# Side-chain substitutions in a nanobody against ribosomal protein uL24

The target is uL24, a protein of the large ribosomal subunit of Staphylococcus aureus.

Target sequence: MHIKKGDNVKVIAGKDKGKEGKVIATLPKKDRVVVEGVNIMKKHQKPTQLNPEGGILETEAAIHVSNVQLLDPKTNEPTRVGYKFVDGKKVRIAKKSGEEIKSNN

Starting nanobody sequence: EVQLVESGGGLVQPGRSLTLSCAASGFTFSRNPSGWYRQAPGKQRELVAAIVNSRTNYADSVKGRFTISRDNAKNSIYLQMNSLRPEDTALYYCAAERVTIYSLEPYWGQGTQVTVSS

Computed backbone of the complex, before any changes:
């Protein structure tokens, strides 16, 4: 899966199309990601000190990676991902700009 | 990387007021539980105030004197502390829980000192 935690992505399909956000978790075996502010669903939270009553919170659920595209770090536009070697290591690049896509994990 | 940065602490006289602020980066307060803890020397860390959506909760010792609030546009939470007493002297920590369908991750700030003394 070419998307990593900390990446900025844009939703390109589905009910959240057009939203942009940071990847806050990945589920590589299911080809799914959790994006901040995207696919908001209800979760029953058990009581905690910061939420002593618990109850229903609206939280992000995973979406399939085919519904998102990485944002070019130079142009902040959706981009396809290429690869190149830097210091013997394979790194992701935005295809149009050639800029390296670094994770802000 | 999540960072919670507290500010607004200091030395104040009893009966005065102080406002603490906590700004977040890499994290959004809006739907996530958040709040303030404090720890005085030789004491255990205790919850002072918490906010989840529109609900607030306070420790009994601060009810009626302290008010927690959230400004989603500034991605910040605040603690308005009125009628300060010497026993309010402590290191105050901003705290939050990032909640997703799959996980709950706690986060803490480094703390800001509040000292109430003549």
């Amino acid at each position: 899966m070419h998307i990593k935690k900390g990446d900025n992505v844009k939703v390109i399909a589905g009910k959240d199309k057009g939203k942009e956000g940071k990847v806050i978790a990945t589920l590589p075996k299911k080809d799914r990601v959790v994006v901040e502010g995207v696919n908001i669903m209800k979760k029953h939270q058990k009581p905690t000190q910061l939420n002593p009553e618990g109850g229903i919170l609206e939280t992000e659920a995973a979406i399939h990676v085919s519904n998102v595209q990485l944002l070019d770090p130079k142009t902040n536009e959706p981009t396809r991902v290429g690869y190149k070697f830097v210091d013997g290591k394979k790194v992701r690049i935005a295809k149009k700009s050639g800029e390296e896509i670094k994770s802000n994990n | 990387e999540v960072q919670l940065v507290e500010s607004g602490g200091g030395l104040v006289q009893p009966g005065r007021s102080l406002t603490l602020s906590c700004a977040a980066s890499g994290f959004t307060f809006s739907r996530n539980p958040s709040g303030w803890y404090r720890q005085a020397p030789g004491k255990q860390r205790e919850l002072v105030a918490a906010i989840v959506n529109s609900r607030t909760n306070y420790a009994d010792s601060v009810k009626g004197r302290f008010t927690i609030s959230r400004d989603n546009a500034k991605n910040s939470i605040y603690l308005q502390m009125n009628s300060l007493r010497p026993e309010d002297t402590a290191l105050y920590y901003c705290a939050a829980e990032r909640v997703t369908i799959y996980s709950l991750e706690p986060y803490w700030g480094q703390g800001t000192q509040v000292t109430v003394s003549s």

Numbering runs sequentially along each chain and follows no antibody scheme. Every structure and binding effect here is computed rather than measured.

## The site

In the starting model, a target loop carrying Leu50 rests against binder Pro33, Tyr37, Ala50 and Glu97. The binder's third complementarity-determining region (CDR3) makes backbone hydrogen bonds with the target strands at Lys43 and Glu60, and sets Tyr102 on a hydrophobic patch. CDR1 and CDR2 each offer an arginine to a target glutamate.

Each mutant is built on and compared with the working design, the best sequence so far.

## p.Ser34Ile

Carrying p.Ser34Ile, the binder is predicted to attach less firmly. In CDR1, serine only grazes target Leu50, and the more hydrophobic isoleucine does no more. Neighbouring binder Pro33 loses its packing against target Asn51 and Leu57. Serine stays.

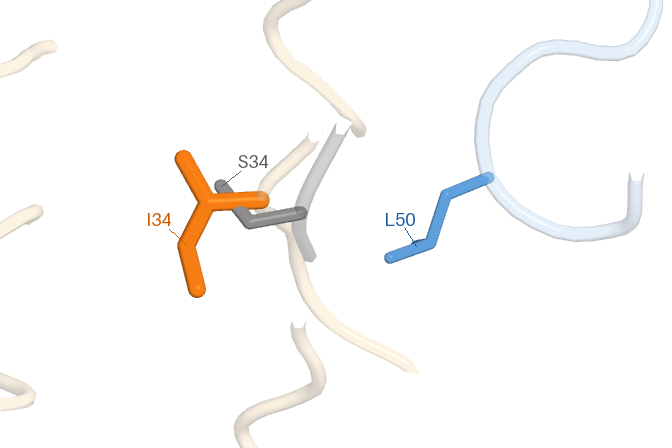
The p.Ser34Ile substitution, with the old side chain in gray, the new one in orange and target Leu50 in blue. These views use one predicted model apiece and draw its polar contacts as dashes; a bond that most other predictions lack is treated as absent in the text.

## p.Ser34Lys

For p.Ser34Lys, the predicted outcome is essentially unchanged affinity. Lysine also just brushes target Leu50. Binder Pro33 again loses contacts, so that loss alone is unlikely to explain the isoleucine result. Serine is kept.

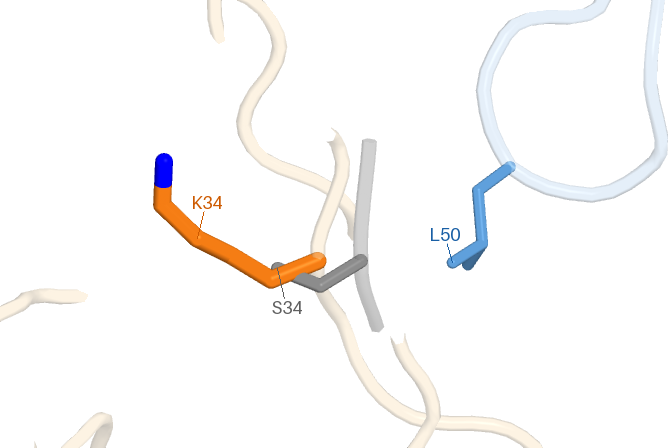
The p.Ser34Lys substitution beside target Leu50.

## p.Arg55Asn

For the p.Arg55Asn mutant, binding is expected to persist about unchanged. The CDR2 arginine forms a salt bridge with target Glu53 and hydrogen bonds to target Asn51 and the Gly54 backbone, whereas asparagine scarcely reaches Glu53. New CDR3 contacts with target Thr59 may compensate. Arginine remains.

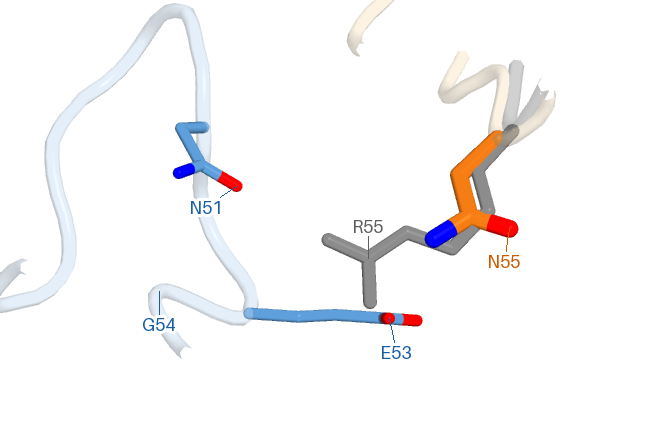
The p.Arg55Asn substitution with target Asn51, Glu53 and Gly54.

## p.Gly35Ile

Within CDR1, p.Gly35Ile decreases predicted affinity. Isoleucine packs against target Leu50, which glycine hardly contacts, but binder Pro33 loses its hold on target Leu50, Asn51 and Leu57. The added bulk may disturb the fit around this loop, and it is not adopted.

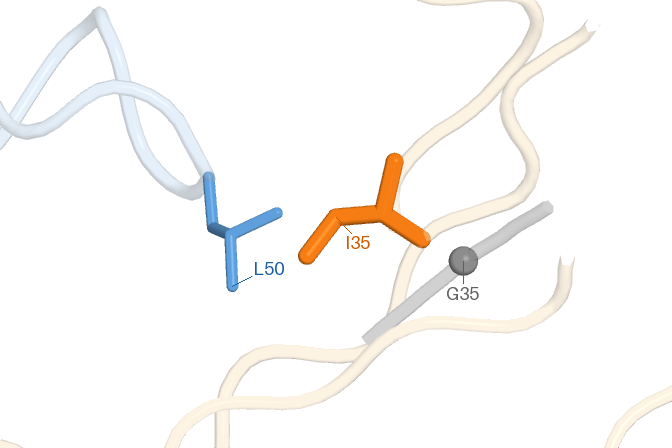
The p.Gly35Ile substitution beside target Leu50.

## p.Ser30Glu

Carrying p.Ser30Glu, the binder is predicted to attach more firmly. Neither residue makes a lasting target contact from this CDR1 position, so the contacts do not explain the gain. Glu30 enters the working design.

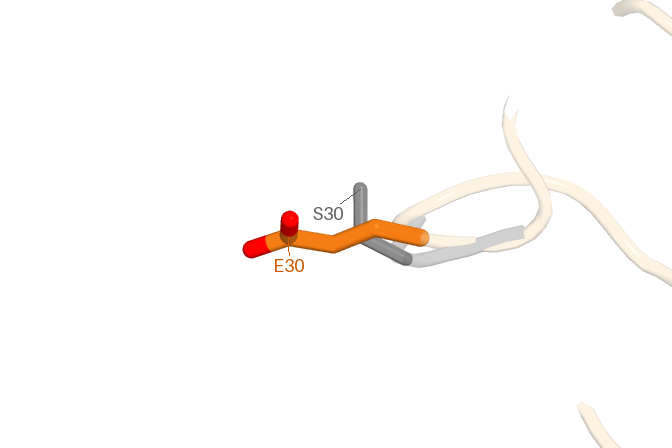
The p.Ser30Glu substitution, with no target residue close enough to draw.

## p.Pro106Asp

The prediction for p.Pro106Asp is no appreciable change in affinity. Neither proline nor aspartate engages the target steadily from this part of CDR3, although binder Arg98 loses its packing against target Ile24. Proline stays.

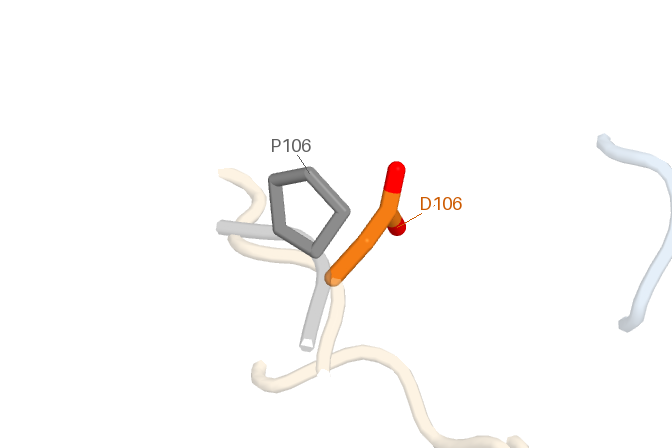
The p.Pro106Asp substitution, with no target residue near enough to show.

## p.Arg98Phe

For the p.Arg98Phe mutant, modelled binding deteriorates slightly. The CDR3 arginine lies against target Ile24, while phenylalanine only skims it, and binder Ile101 loses packing with target Lys43 and Ala61. A rigid ring may fit here less easily than a flexible chain. Arginine is retained.

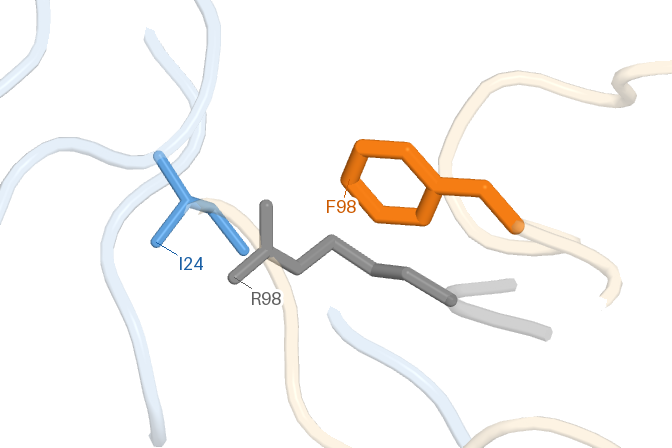
The p.Arg98Phe substitution beside target Ile24.

## p.Ala96Arg

At the base of CDR3, p.Ala96Arg greatly decreases predicted affinity. Alanine sits just within reach of target Leu50. With arginine, the complex cannot be modelled reliably, so there are no new contacts to interpret. Possibly there is no room for a long, charged side chain. Alanine stays.

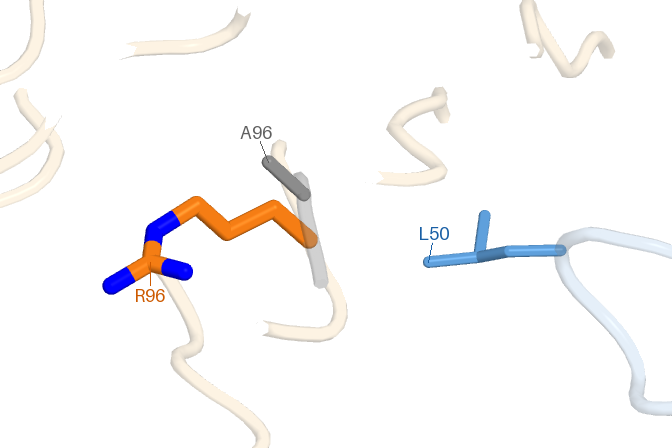
The p.Ala96Arg substitution with target Leu50.

## p.Ser34Trp

With p.Ser34Trp, the binder is expected to attach less firmly. Even tryptophan makes only marginal contact with target Leu50. Elsewhere, binder Arg31 switches its salt bridge from target Glu60 to Glu58, and binder Asn57 leaves target Pro52, suggesting that the ring shifts the interface. Serine remains.

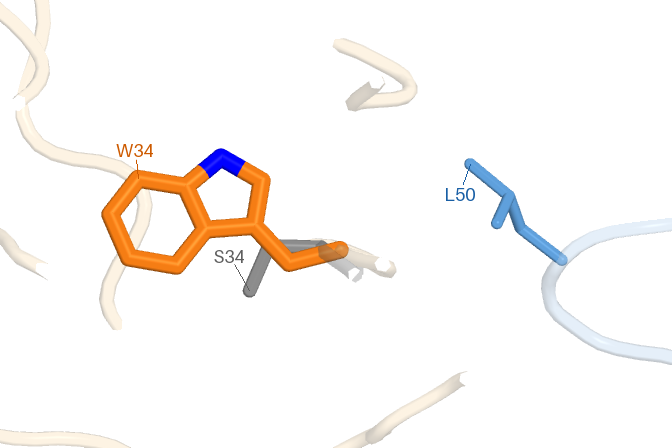
The p.Ser34Trp substitution beside target Leu50.

## p.Phe27Lys

For p.Phe27Lys, the computed outcome is about the same affinity. The CDR1 phenylalanine hardly meets target Glu36, whereas lysine packs against it and hydrogen bonds to it through the binder backbone. No salt bridge forms despite the opposite charges. Phenylalanine is kept.

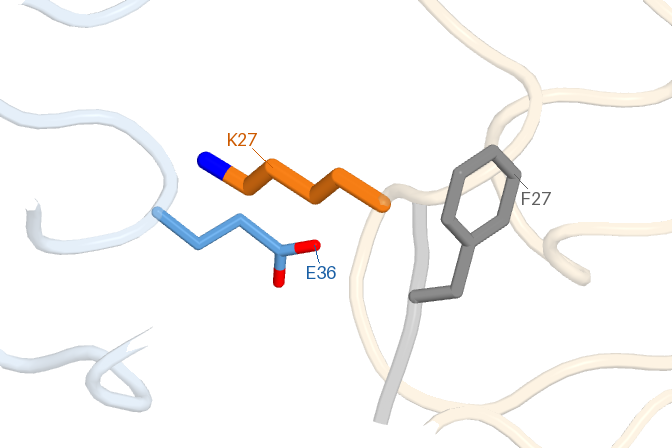
The p.Phe27Lys substitution near target Glu36, with the old binder laid onto the new pose.

## p.Leu104Glu

For the p.Leu104Glu mutant, predicted binding improves. In CDR3, leucine only brushes target Gln45 and Thr48. Glutamate forms a salt bridge with target Lys43 and both hydrogen bonds to and packs against Gln45, while binder Thr100 and Ile101 gain contacts with target Thr59. A carboxylate appears to suit this polar, positively charged spot. Glu104 joins Glu30 in the working design.

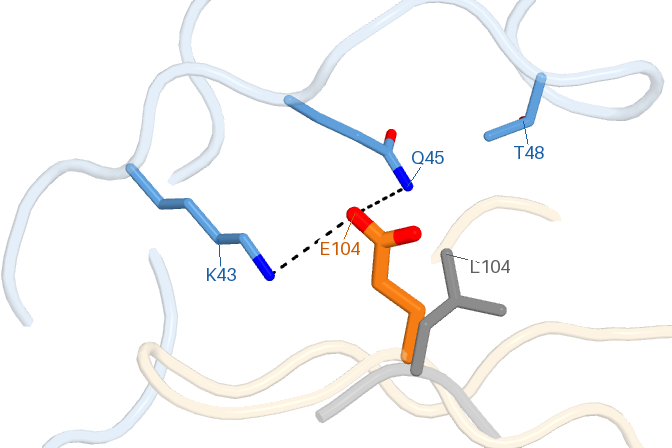
The p.Leu104Glu substitution with target Lys43, Gln45 and Thr48.

## p.Glu104Ile

At the same position, p.Glu104Ile decreases predicted affinity. Isoleucine still packs against target Gln45 but can neither hydrogen bond to it nor pair with target Lys43. With both leucine and isoleucine trailing glutamate, the polar interactions probably supply the advantage. Glutamate stays.

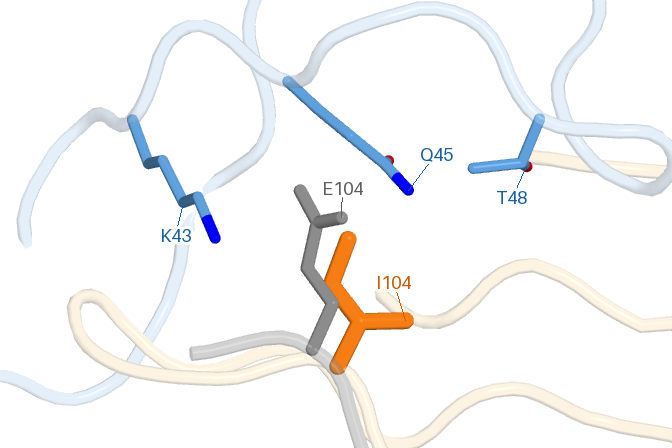
The p.Glu104Ile substitution with target Lys43, Gln45 and Thr48.

## p.Tyr102Phe

Carrying p.Tyr102Phe, the binder is predicted to hold the target less firmly. This CDR3 tyrosine covers target Leu27, Val34, Ala61 and Ala62, and hydrogen bonds to the Ala62 backbone. Phenylalanine keeps most of the packing but loses that bond and the Ala61 contact. The hydroxyl seems to anchor the ring, and tyrosine is retained.

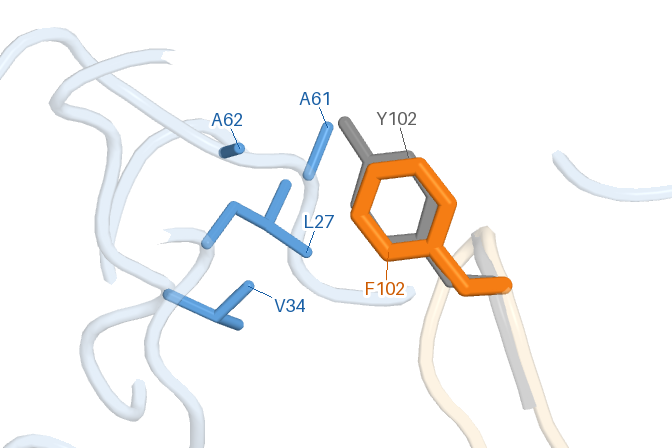
The p.Tyr102Phe substitution with target Leu27, Val34, Ala61 and Ala62.

## p.Glu97Tyr

The predicted result of p.Glu97Tyr is a loss of affinity. Both CDR3 side chains pack against target Thr48 and Leu50, but only glutamate hydrogen bonds to target Gln45 and Thr48. Binder Val99 and Thr100 also lose backbone bonds to target Thr59. Packing apparently cannot replace this polar network, so glutamate remains.

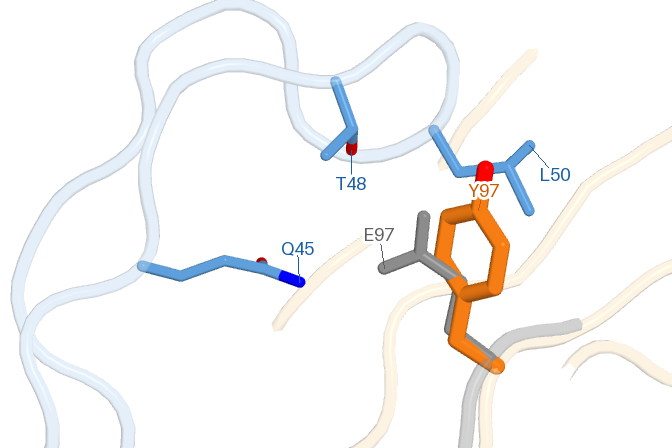
The p.Glu97Tyr substitution with target Gln45, Thr48 and Leu50.

## p.Ile51Phe

For the p.Ile51Phe mutant, binding is expected to deteriorate. The CDR2 isoleucine grazes target Leu50, and phenylalanine makes no persistent target contact. Binder Arg31 loses contact with target Glu58, as does binder Pro33 with target Leu50, so the effect may be indirect, through the nanobody's own packing. Isoleucine stays.

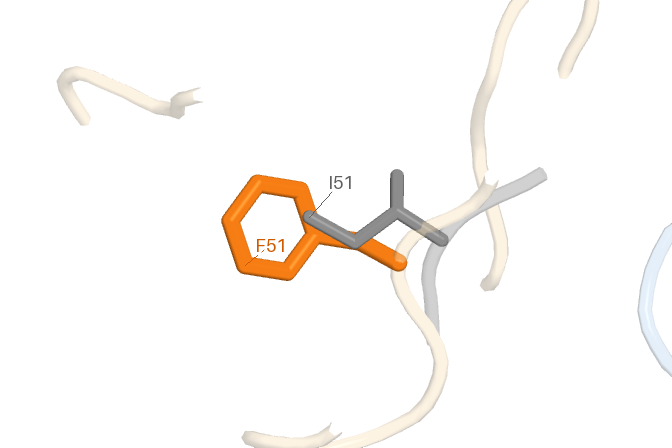
The p.Ile51Phe substitution, with no target residue close enough to draw.

## p.Ile101Met

Within CDR3, p.Ile101Met increases predicted affinity. Methionine preserves the packing against target Lys43, Thr59 and Ala61 and the backbone-to-backbone hydrogen bond with target Glu60, and it adds packing against Glu60. Its unbranched, flexible chain may follow the strand surface more closely. Met101 enters the working design.

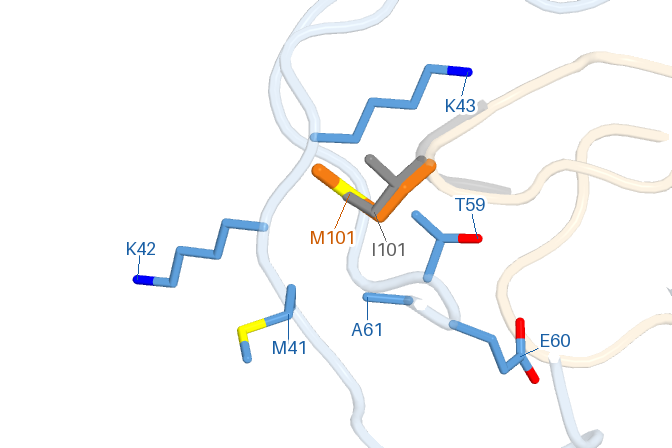
The p.Ile101Met substitution with target Met41, Lys42, Lys43, Thr59, Glu60 and Ala61.

## p.Arg31Val

With p.Arg31Val, the binder is predicted to attach less firmly. The CDR1 arginine forms a salt bridge with target Glu60, packs against target Glu58 and hydrogen bonds to its backbone. Short, uncharged valine keeps only a faint contact with Glu58, which probably explains the loss. Arginine is kept.

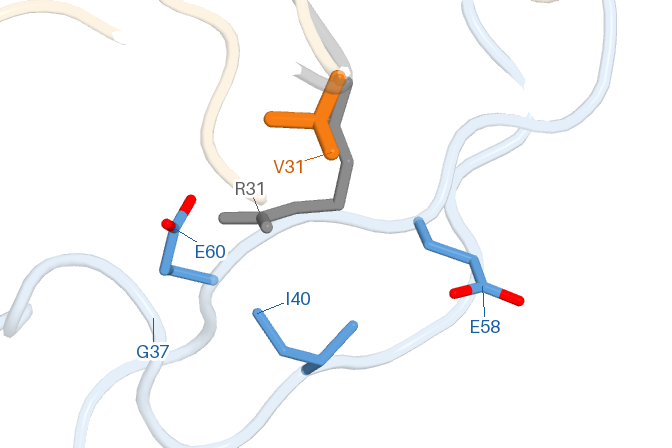
The p.Arg31Val substitution with target Gly37, Ile40, Glu58 and Glu60.

## The final design: p.Ser30Glu/p.Ile101Met/p.Leu104Glu

The best design carries these three substitutions. It is predicted to bind far better than the starting nanobody, and its interface is modelled with confidence.

Final sequence: EVQLVESGGGLVQPGRSLTLSCAASGFTFERNPSGWYRQAPGKQRELVAAIVNSRTNYADSVKGRFTISRDNAKNSIYLQMNSLRPEDTALYYCAAERVTMYSEEPYWGQGTQVTVSS

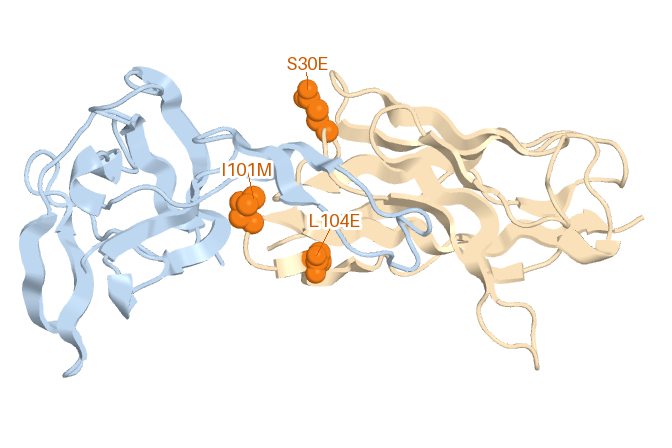
The final complex, with the target in pale blue, the binder in pale orange and the side chains of p.Ser30Glu/p.Ile101Met/p.Leu104Glu as orange spheres.

## What this target wants from a binder

The predictions favor a CDR3 that lies along the target strands through backbone hydrogen bonds and matches each patch it crosses. In the binder, that means glutamate at 97 for target Gln45 and Thr48, flexible methionine at 101 against target Thr59 to Ala61, tyrosine with its hydroxyl at 102 on the hydrophobic patch, and glutamate at 104 opposite target Lys43.

In CDR1, they favor a long, positive side chain at 31, facing target Glu58 and Glu60, and glutamate at 30 for reasons the contacts do not reveal. Binder positions 27, 55 and 106 tolerate the single replacement tried at each.

The predictions disfavor added bulk around target Leu50, where binder Pro33, Tyr37 and Ala50 already supply packing. Avoid isoleucine or tryptophan at binder position 34 (lysine is tolerated), isoleucine at 35, phenylalanine at 51 and, above all, arginine at 96. Elsewhere, phenylalanine at 98 carries a slight predicted cost, and giving up the polar contacts at 31, 97, 102 or 104 carries a clearer one.